Side-chain swaps in a nanobody against a nucleotidyltransferase domain protein

The target was a nucleotidyltransferase domain-containing protein from Acidaminococcaceae: MCKMIHFKDGKYVADIKYKYIQNIVKQAEQCKHINRIMLFGSSLEERCTDKSDIDIAVFGDKTREKYLVSKEFKDFHHRVFRYDMDQEYDILYFVDGKKYEGMIMQNIYNGLEIYRRAGA

The starting binder was a nanobody (VHH): EVQLVESGGGLVQPGGSLTLSCAASGFTFSSFAMAWYRQAPGKKRELVAGILSDGTTSYMDSVKGRFTISRDNAKNSVYLQMNSLRAEDTAVYYCATSGPFLFRTRLRLKFDLWGQGTLVTVSS

Residues are numbered sequentially along each chain, not by an antibody scheme. All structures were computed rather than measured, so every effect on binding is a prediction.

The site combined a strand edge with a helical face. The nanobody's third binding loop, CDR3, made backbone hydrogen bonds with target Tyr89, Ile91 and Tyr93, while CDR2 lay against target His78, Phe81, Arg82 and the nearby loop residue Met85. Each candidate was built on the current lead, initially the starting design.

1. Phenylalanine was put in place of both Arg108 and Leu109 in CDR3. The arginine had formed a salt bridge with target Asp53, and the leucine had nestled against target Phe81, Tyr89 and Ile91. Predicted binding was weaker, and the starting design was kept. No reliable binding geometry emerged, so lost charge pairing and crowding by the rings were both only possible causes.

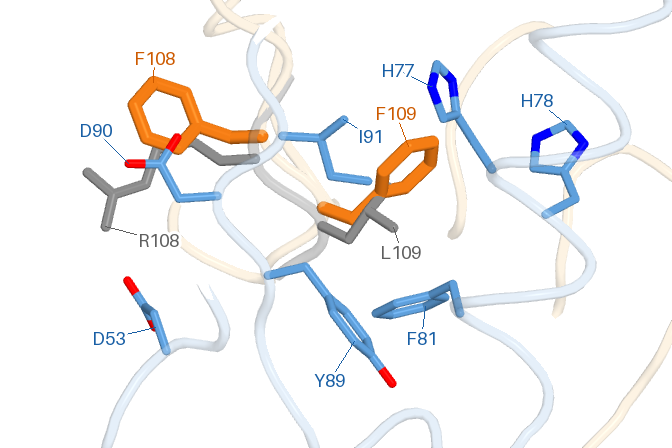
Phenylalanine in place of Arg108 and Leu109, with old side chains in gray, new ones in orange and target residues, including Asp53, Phe81 and Tyr89, in blue. Dashes in these pictures mark polar contacts in a single prediction; the text counts only contacts that most of the models share.

2. This candidate had glycine in place of both Leu52 and Arg108. The CDR2 leucine had covered target His78, Phe81, Arg82 and Met85, while the arginine had paired with target Asp53. The candidate was predicted to bind more weakly. Its position on the target was uncertain, but glycine has no side chain and presumably supplied neither the packing nor the charge.

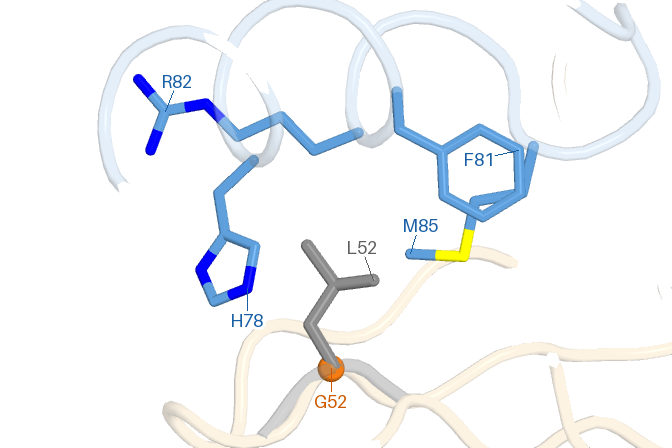
Glycine in place of Leu52, overlaid on the earlier pose beside target His78, Phe81, Arg82 and Met85.

3. Threonine went in place of Gly50, a CDR2 residue that grazed target Met85, and tyrosine in place of Arg108, the partner of target Asp53. The result was inferior by the score. The complex could not be modelled with confidence. Threonine may have lacked room, although its effect could not be separated from that of losing the arginine.

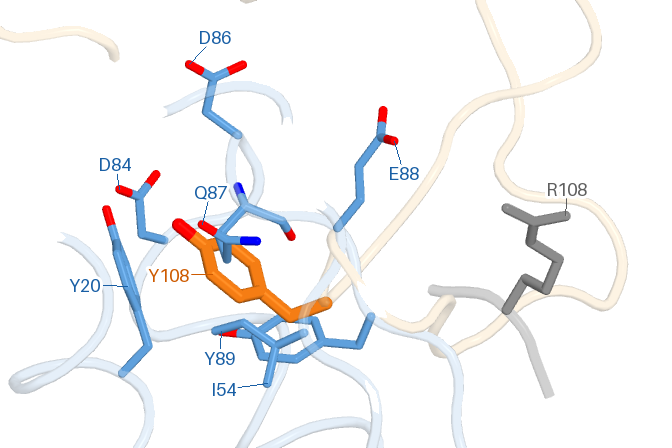
Tyrosine in place of Arg108, overlaid on the earlier pose near target Asp86, Gln87, Glu88 and Tyr89.

4. Arginine in place of Ser53 in CDR2 accompanied serine in place of Arg106 in CDR3. Ser53 had hydrogen-bonded to target His78, and Arg106 had bridged to target Asp90 while resting on target Leu92. Predicted binding was weaker, with no dependable pose. Serine was probably too short to replace the arginine's contacts, and the new arginine may have been too long for the serine's hydrogen bond.

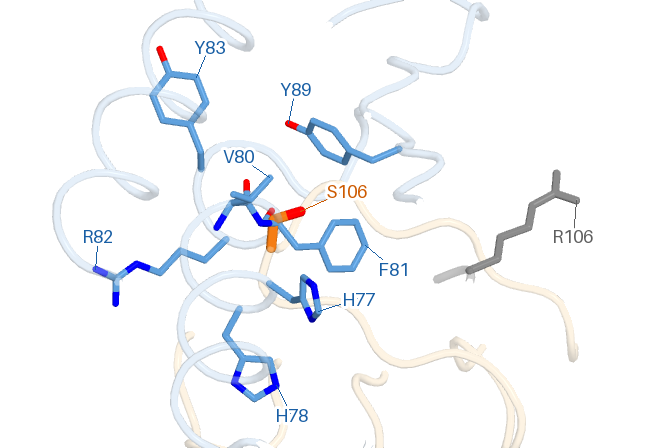
Serine in place of Arg106, overlaid on the earlier pose, with target His77, His78, Phe81 and Tyr89 among the residues drawn.

5. CDR3 received glycine in place of Arg104, which had brushed target Leu68, and asparagine in place of Thr105, which had touched target Arg64 and paired with the backbone of target Tyr93. The candidate was predicted to bind more tightly and became the current lead. Asn105 kept those contacts, packed against Tyr93 and added a hydrogen bond to its backbone. Gly104 remained marginal, and binder Leu107 gained contact with target Phe73. The asparagine's amide plausibly reinforced the strand pairing, though either swap could have contributed.

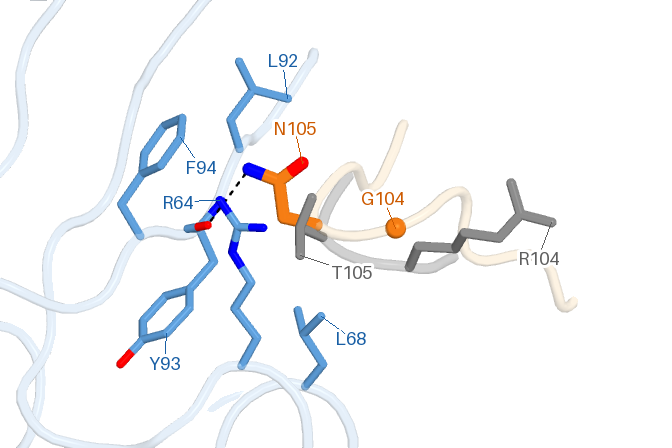
Glycine in place of Arg104 and asparagine in place of Thr105, near target Arg64, Leu68 and Tyr93.

6. Tyrosine was tried in place of Arg108, with methionine in place of Leu109. In the current lead, the arginine only skimmed target Tyr89 and Asp90, whereas the leucine sat among target His77, Phe81, Tyr89 and Ile91. Predicted binding was far weaker, and the binder could not be placed reliably. Since the arginine now touched so little, the likelier cause was a poor fit of the longer, more flexible methionine.

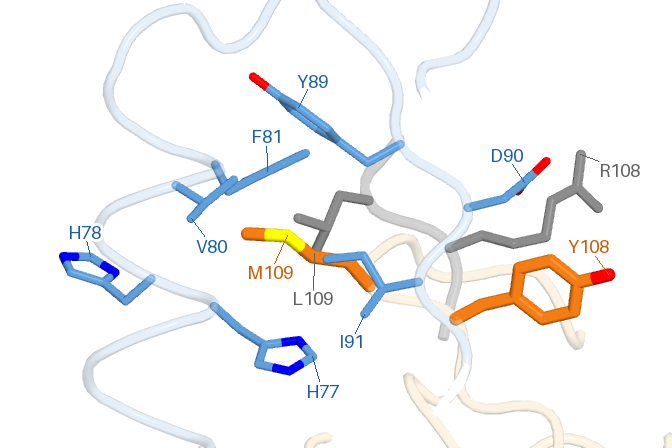
Tyrosine in place of Arg108 and methionine in place of Leu109, near target Phe81, Tyr89, Asp90 and Ile91.

7. The only swap was tryptophan in place of Leu107, a CDR3 residue that lay against target Phe73 and His77 and paired with the backbone of target Ile91. This candidate was inferior by the score. Tryptophan retained the His77 contact and the backbone pairing but lost Phe73. Its broad, rigid ring apparently suited this spot less well than a compact aliphatic group.

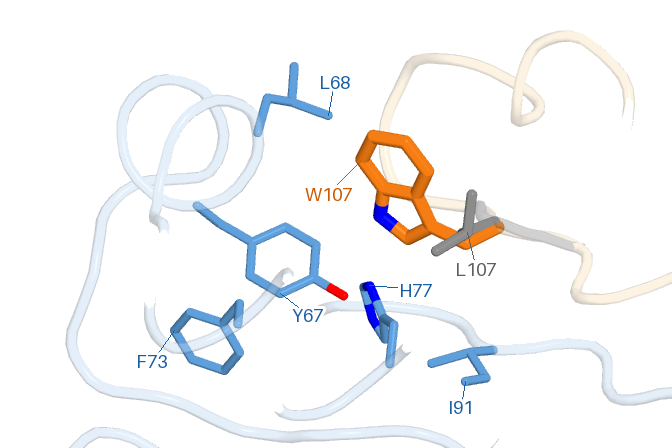
Tryptophan in place of Leu107, beside target Tyr67, Phe73, His77 and Ile91.

8. Alanine in place of Leu102 was combined with threonine in place of Leu109. The first of these CDR3 leucines had scarcely reached target Leu68, while the second had occupied the hydrophobic patch around target Phe81 and Ile91. The candidate was predicted to bind much more weakly. There was no trustworthy pose to inspect, but a small polar side chain on that patch seemed the likelier liability.

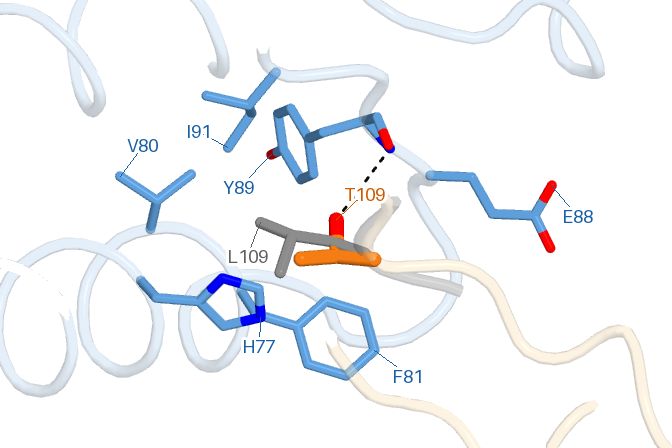
Threonine in place of Leu109, among target His77, Phe81, Tyr89 and Ile91.

9. Serine stood in place of Asn105, which had contacted target Arg64 and both packed against and hydrogen-bonded to target Tyr93. Predicted binding was weaker, and the arrangement of the complex was uncertain. This single swap showed that the side chain mattered in the current lead. Serine may have been too short to reach where the amide had.

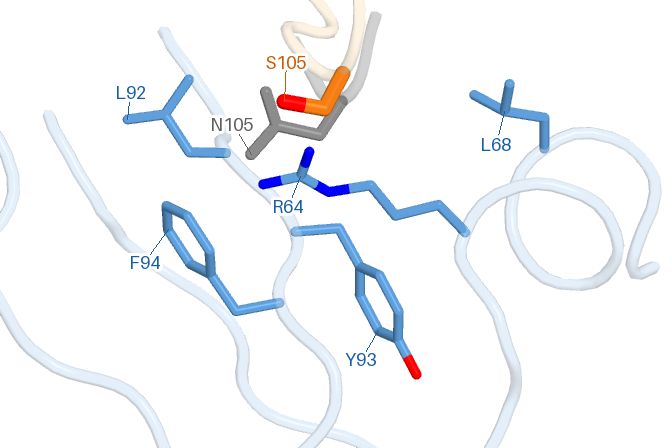
Serine in place of Asn105, near target Arg64, Leu92 and Tyr93.

10. The swaps were threonine in place of Asp54, a CDR2 residue resting on target His78, and histidine in place of Leu107, which touched target Phe73 and His77. By the score, the candidate was far inferior. It gave no credible pose. A polar ring may have been ill suited to the leucine's surroundings, and removing the aspartate may have added to the cost.

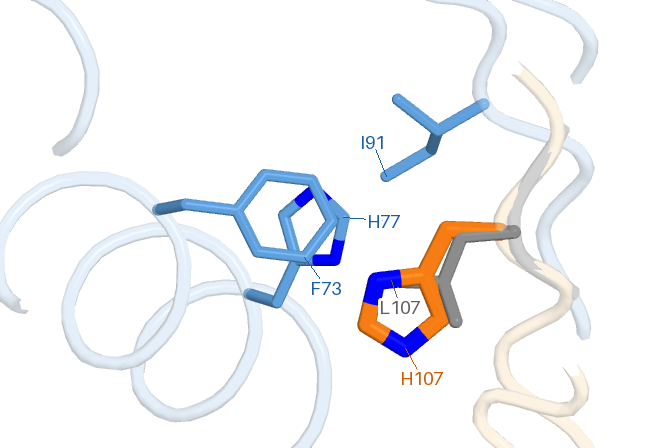
Histidine in place of Leu107, beside target Phe73, His77 and Ile91.

11. CDR3 took threonine in place of Ser98, which had just reached target Phe81, and isoleucine in place of Leu107, the neighbor of target Phe73 and His77. Predicted binding was stronger, and both swaps passed into the current lead. Thr98 packed against Phe81, probably through its extra methyl group. Ile107 exchanged Phe73 for target Tyr67 while keeping His77 and the backbone bond to target Ile91. Its branching near the backbone may also have favored a strand shape, but neither swap was tested alone.

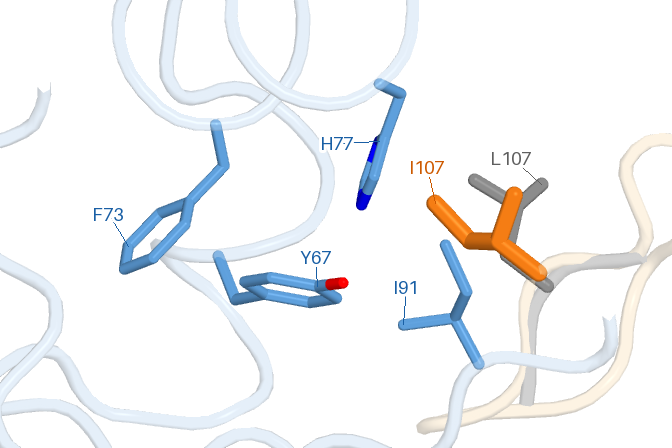
Isoleucine in place of Leu107, beside target Tyr67, Phe73, His77 and Ile91.

12. Methionine was put in place of Gly50, which had made only glancing contact with target Met85. The candidate was predicted to bind far more weakly and could not be positioned with confidence. Together with the threonine in candidate 3, this suggested that there was little room for a side chain here, whether against the target or within the nanobody.

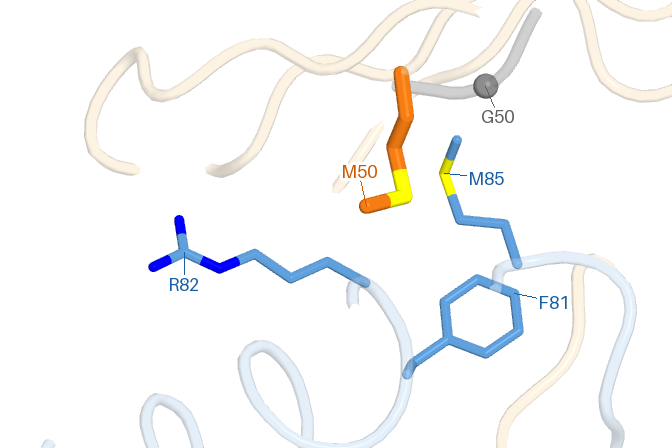
Methionine in place of Gly50, near target Phe81, Arg82 and Met85.

13. Two isomers traded positions, with leucine in place of Ile107 and isoleucine in place of Leu109. Ile107 had touched target Tyr67 and His77, and Leu109 had met target His77, Phe81, Tyr89 and Ile91. Predicted binding was much weaker, without a reliable pose. Because earlier leads had accommodated Leu107, suspicion fell mainly on position 109, where moving the branch point may have spoiled the fit.

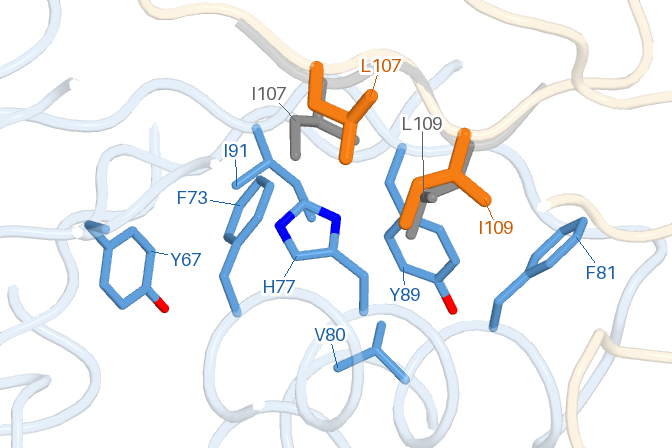
Leucine in place of Ile107 and isoleucine in place of Leu109, near target Tyr67, His77, Phe81 and Tyr89.

14. CDR2 received phenylalanine in place of Leu52, which in the current lead lay on target His78, Phe81 and Met85. The candidate was inferior by the score. The ring kept those partners and added target Arg82, and binder Leu109 reached target Val80. However, binder Ser53 lost its hydrogen bond to His78, and binder Ser58 lost contact with Met85. The larger side chain seemed to gain packing at its neighbors' expense.

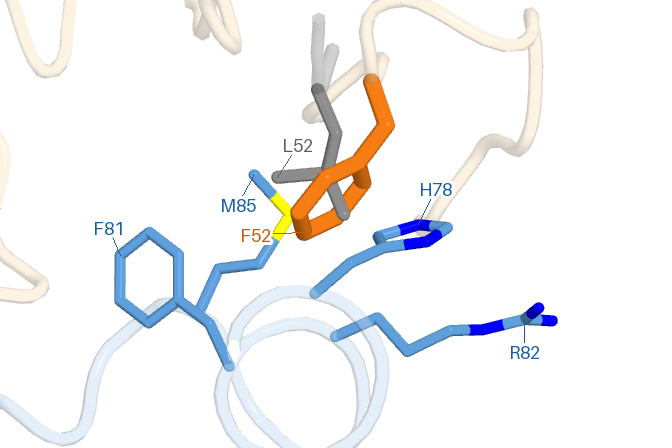
Phenylalanine in place of Leu52, against target His78, Phe81, Arg82 and Met85.

15. Phenylalanine in place of Leu109 was tested alone, at the position contacting target His77, Phe81, Tyr89 and Ile91. Predicted binding was far weaker. Yet Phe109 kept all those partners and the backbone bond to Tyr89, and binder Arg106 gained packing against target Asp90. The contacts did not explain the loss, though strain from accommodating the ring was one possibility.

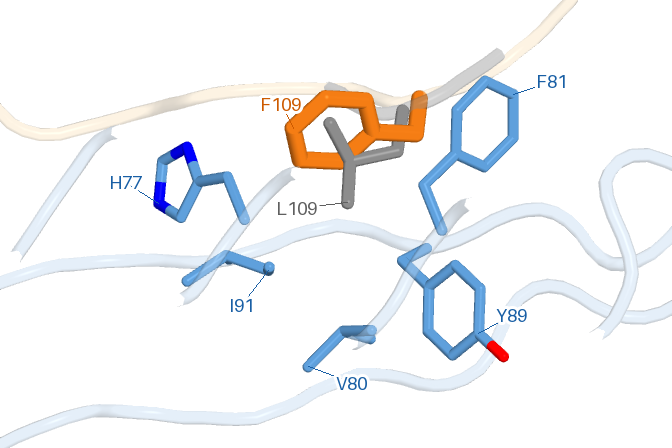
Phenylalanine in place of Leu109, among target His77, Val80, Phe81, Tyr89 and Ile91.

16. Histidine in place of Asp54 came with valine in place of Leu109. The aspartate had packed against and hydrogen-bonded to target His78, and the leucine had spanned target His77, Phe81, Tyr89 and Ile91. The candidate was predicted to bind much more weakly, and its pose was unresolved. Valine was perhaps too short to link helix and strand, and histidine may have forfeited the aspartate's hydrogen bond.

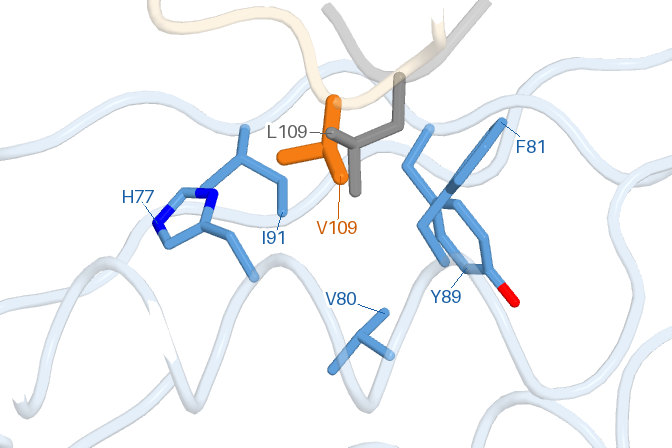
Valine in place of Leu109, among target His77, Phe81, Tyr89 and Ile91.

17. Proline went in place of Gly104, which had lightly touched target Leu68. The candidate was superior by the score and became the current lead. Pro104 only grazed target Arg64, Tyr67 and Leu68, while binder Asn105 lost its packing and extra hydrogen bond with target Tyr93 but kept the backbone pairing. The contacts thus offered little explanation. Proline, which restricts the backbone more than glycine or arginine, may have held the loop in a suitable shape.

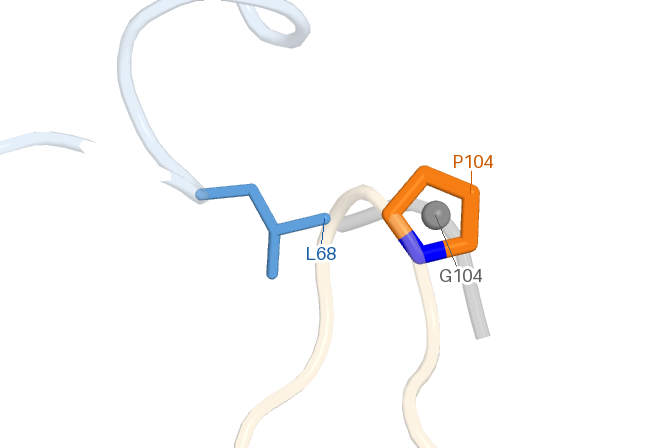
Proline in place of Gly104, beside target Leu68.

Candidate 17 was the best design overall: EVQLVESGGGLVQPGGSLTLSCAASGFTFSSFAMAWYRQAPGKKRELVAGILSDGTTSYMDSVKGRFTISRDNAKNSVYLQMNSLRAEDTAVYYCATTGPFLFPNRIRLKFDLWGQGTLVTVSS

It carried threonine in place of Ser98, proline in place of Arg104, asparagine in place of Thr105 and isoleucine in place of Leu107. Its interface was modelled with confidence, and it was predicted to bind far more tightly than the starting design.

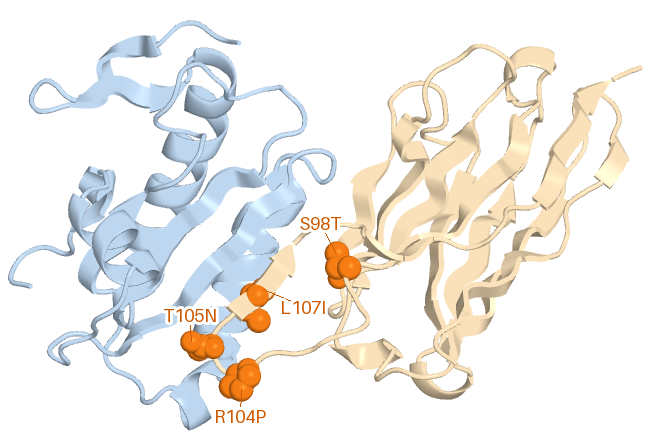
The whole final complex, with the target in pale blue, the binder in pale orange and side chains that differ from the start as orange spheres.

The predictions favored a binder whose residues 105, 107 and 109 paired with the backbone of target Tyr93, Ile91 and Tyr89. Leucine was preferred at 109, where every candidate with a replacement fell behind, although only phenylalanine was tested alone. Position 107 favored a compact aliphatic side chain over a ring, with isoleucine doing best in the company of Thr98 against target Phe81. Asparagine outperformed serine at 105, and proline outperformed glycine at 104. Alongside these, binder Arg106 and Lys110 supplied positive charges for target Asp90 and Asp53, respectively. Binder Arg108 was never swapped alone, so its role remained unclear.

On the helical face and adjoining loop, the favored design set binder Leu52 and Phe111 against target Phe81, binder Leu47 and Ser58 against target Met85, and the binder's small polar Ser53 and Asp54 in hydrogen bonds with target His78. The predictions argued against bulk at binder position 50, aromatic rings at 52, 107 or 109, and, more tentatively, polar side chains at 107 or 109.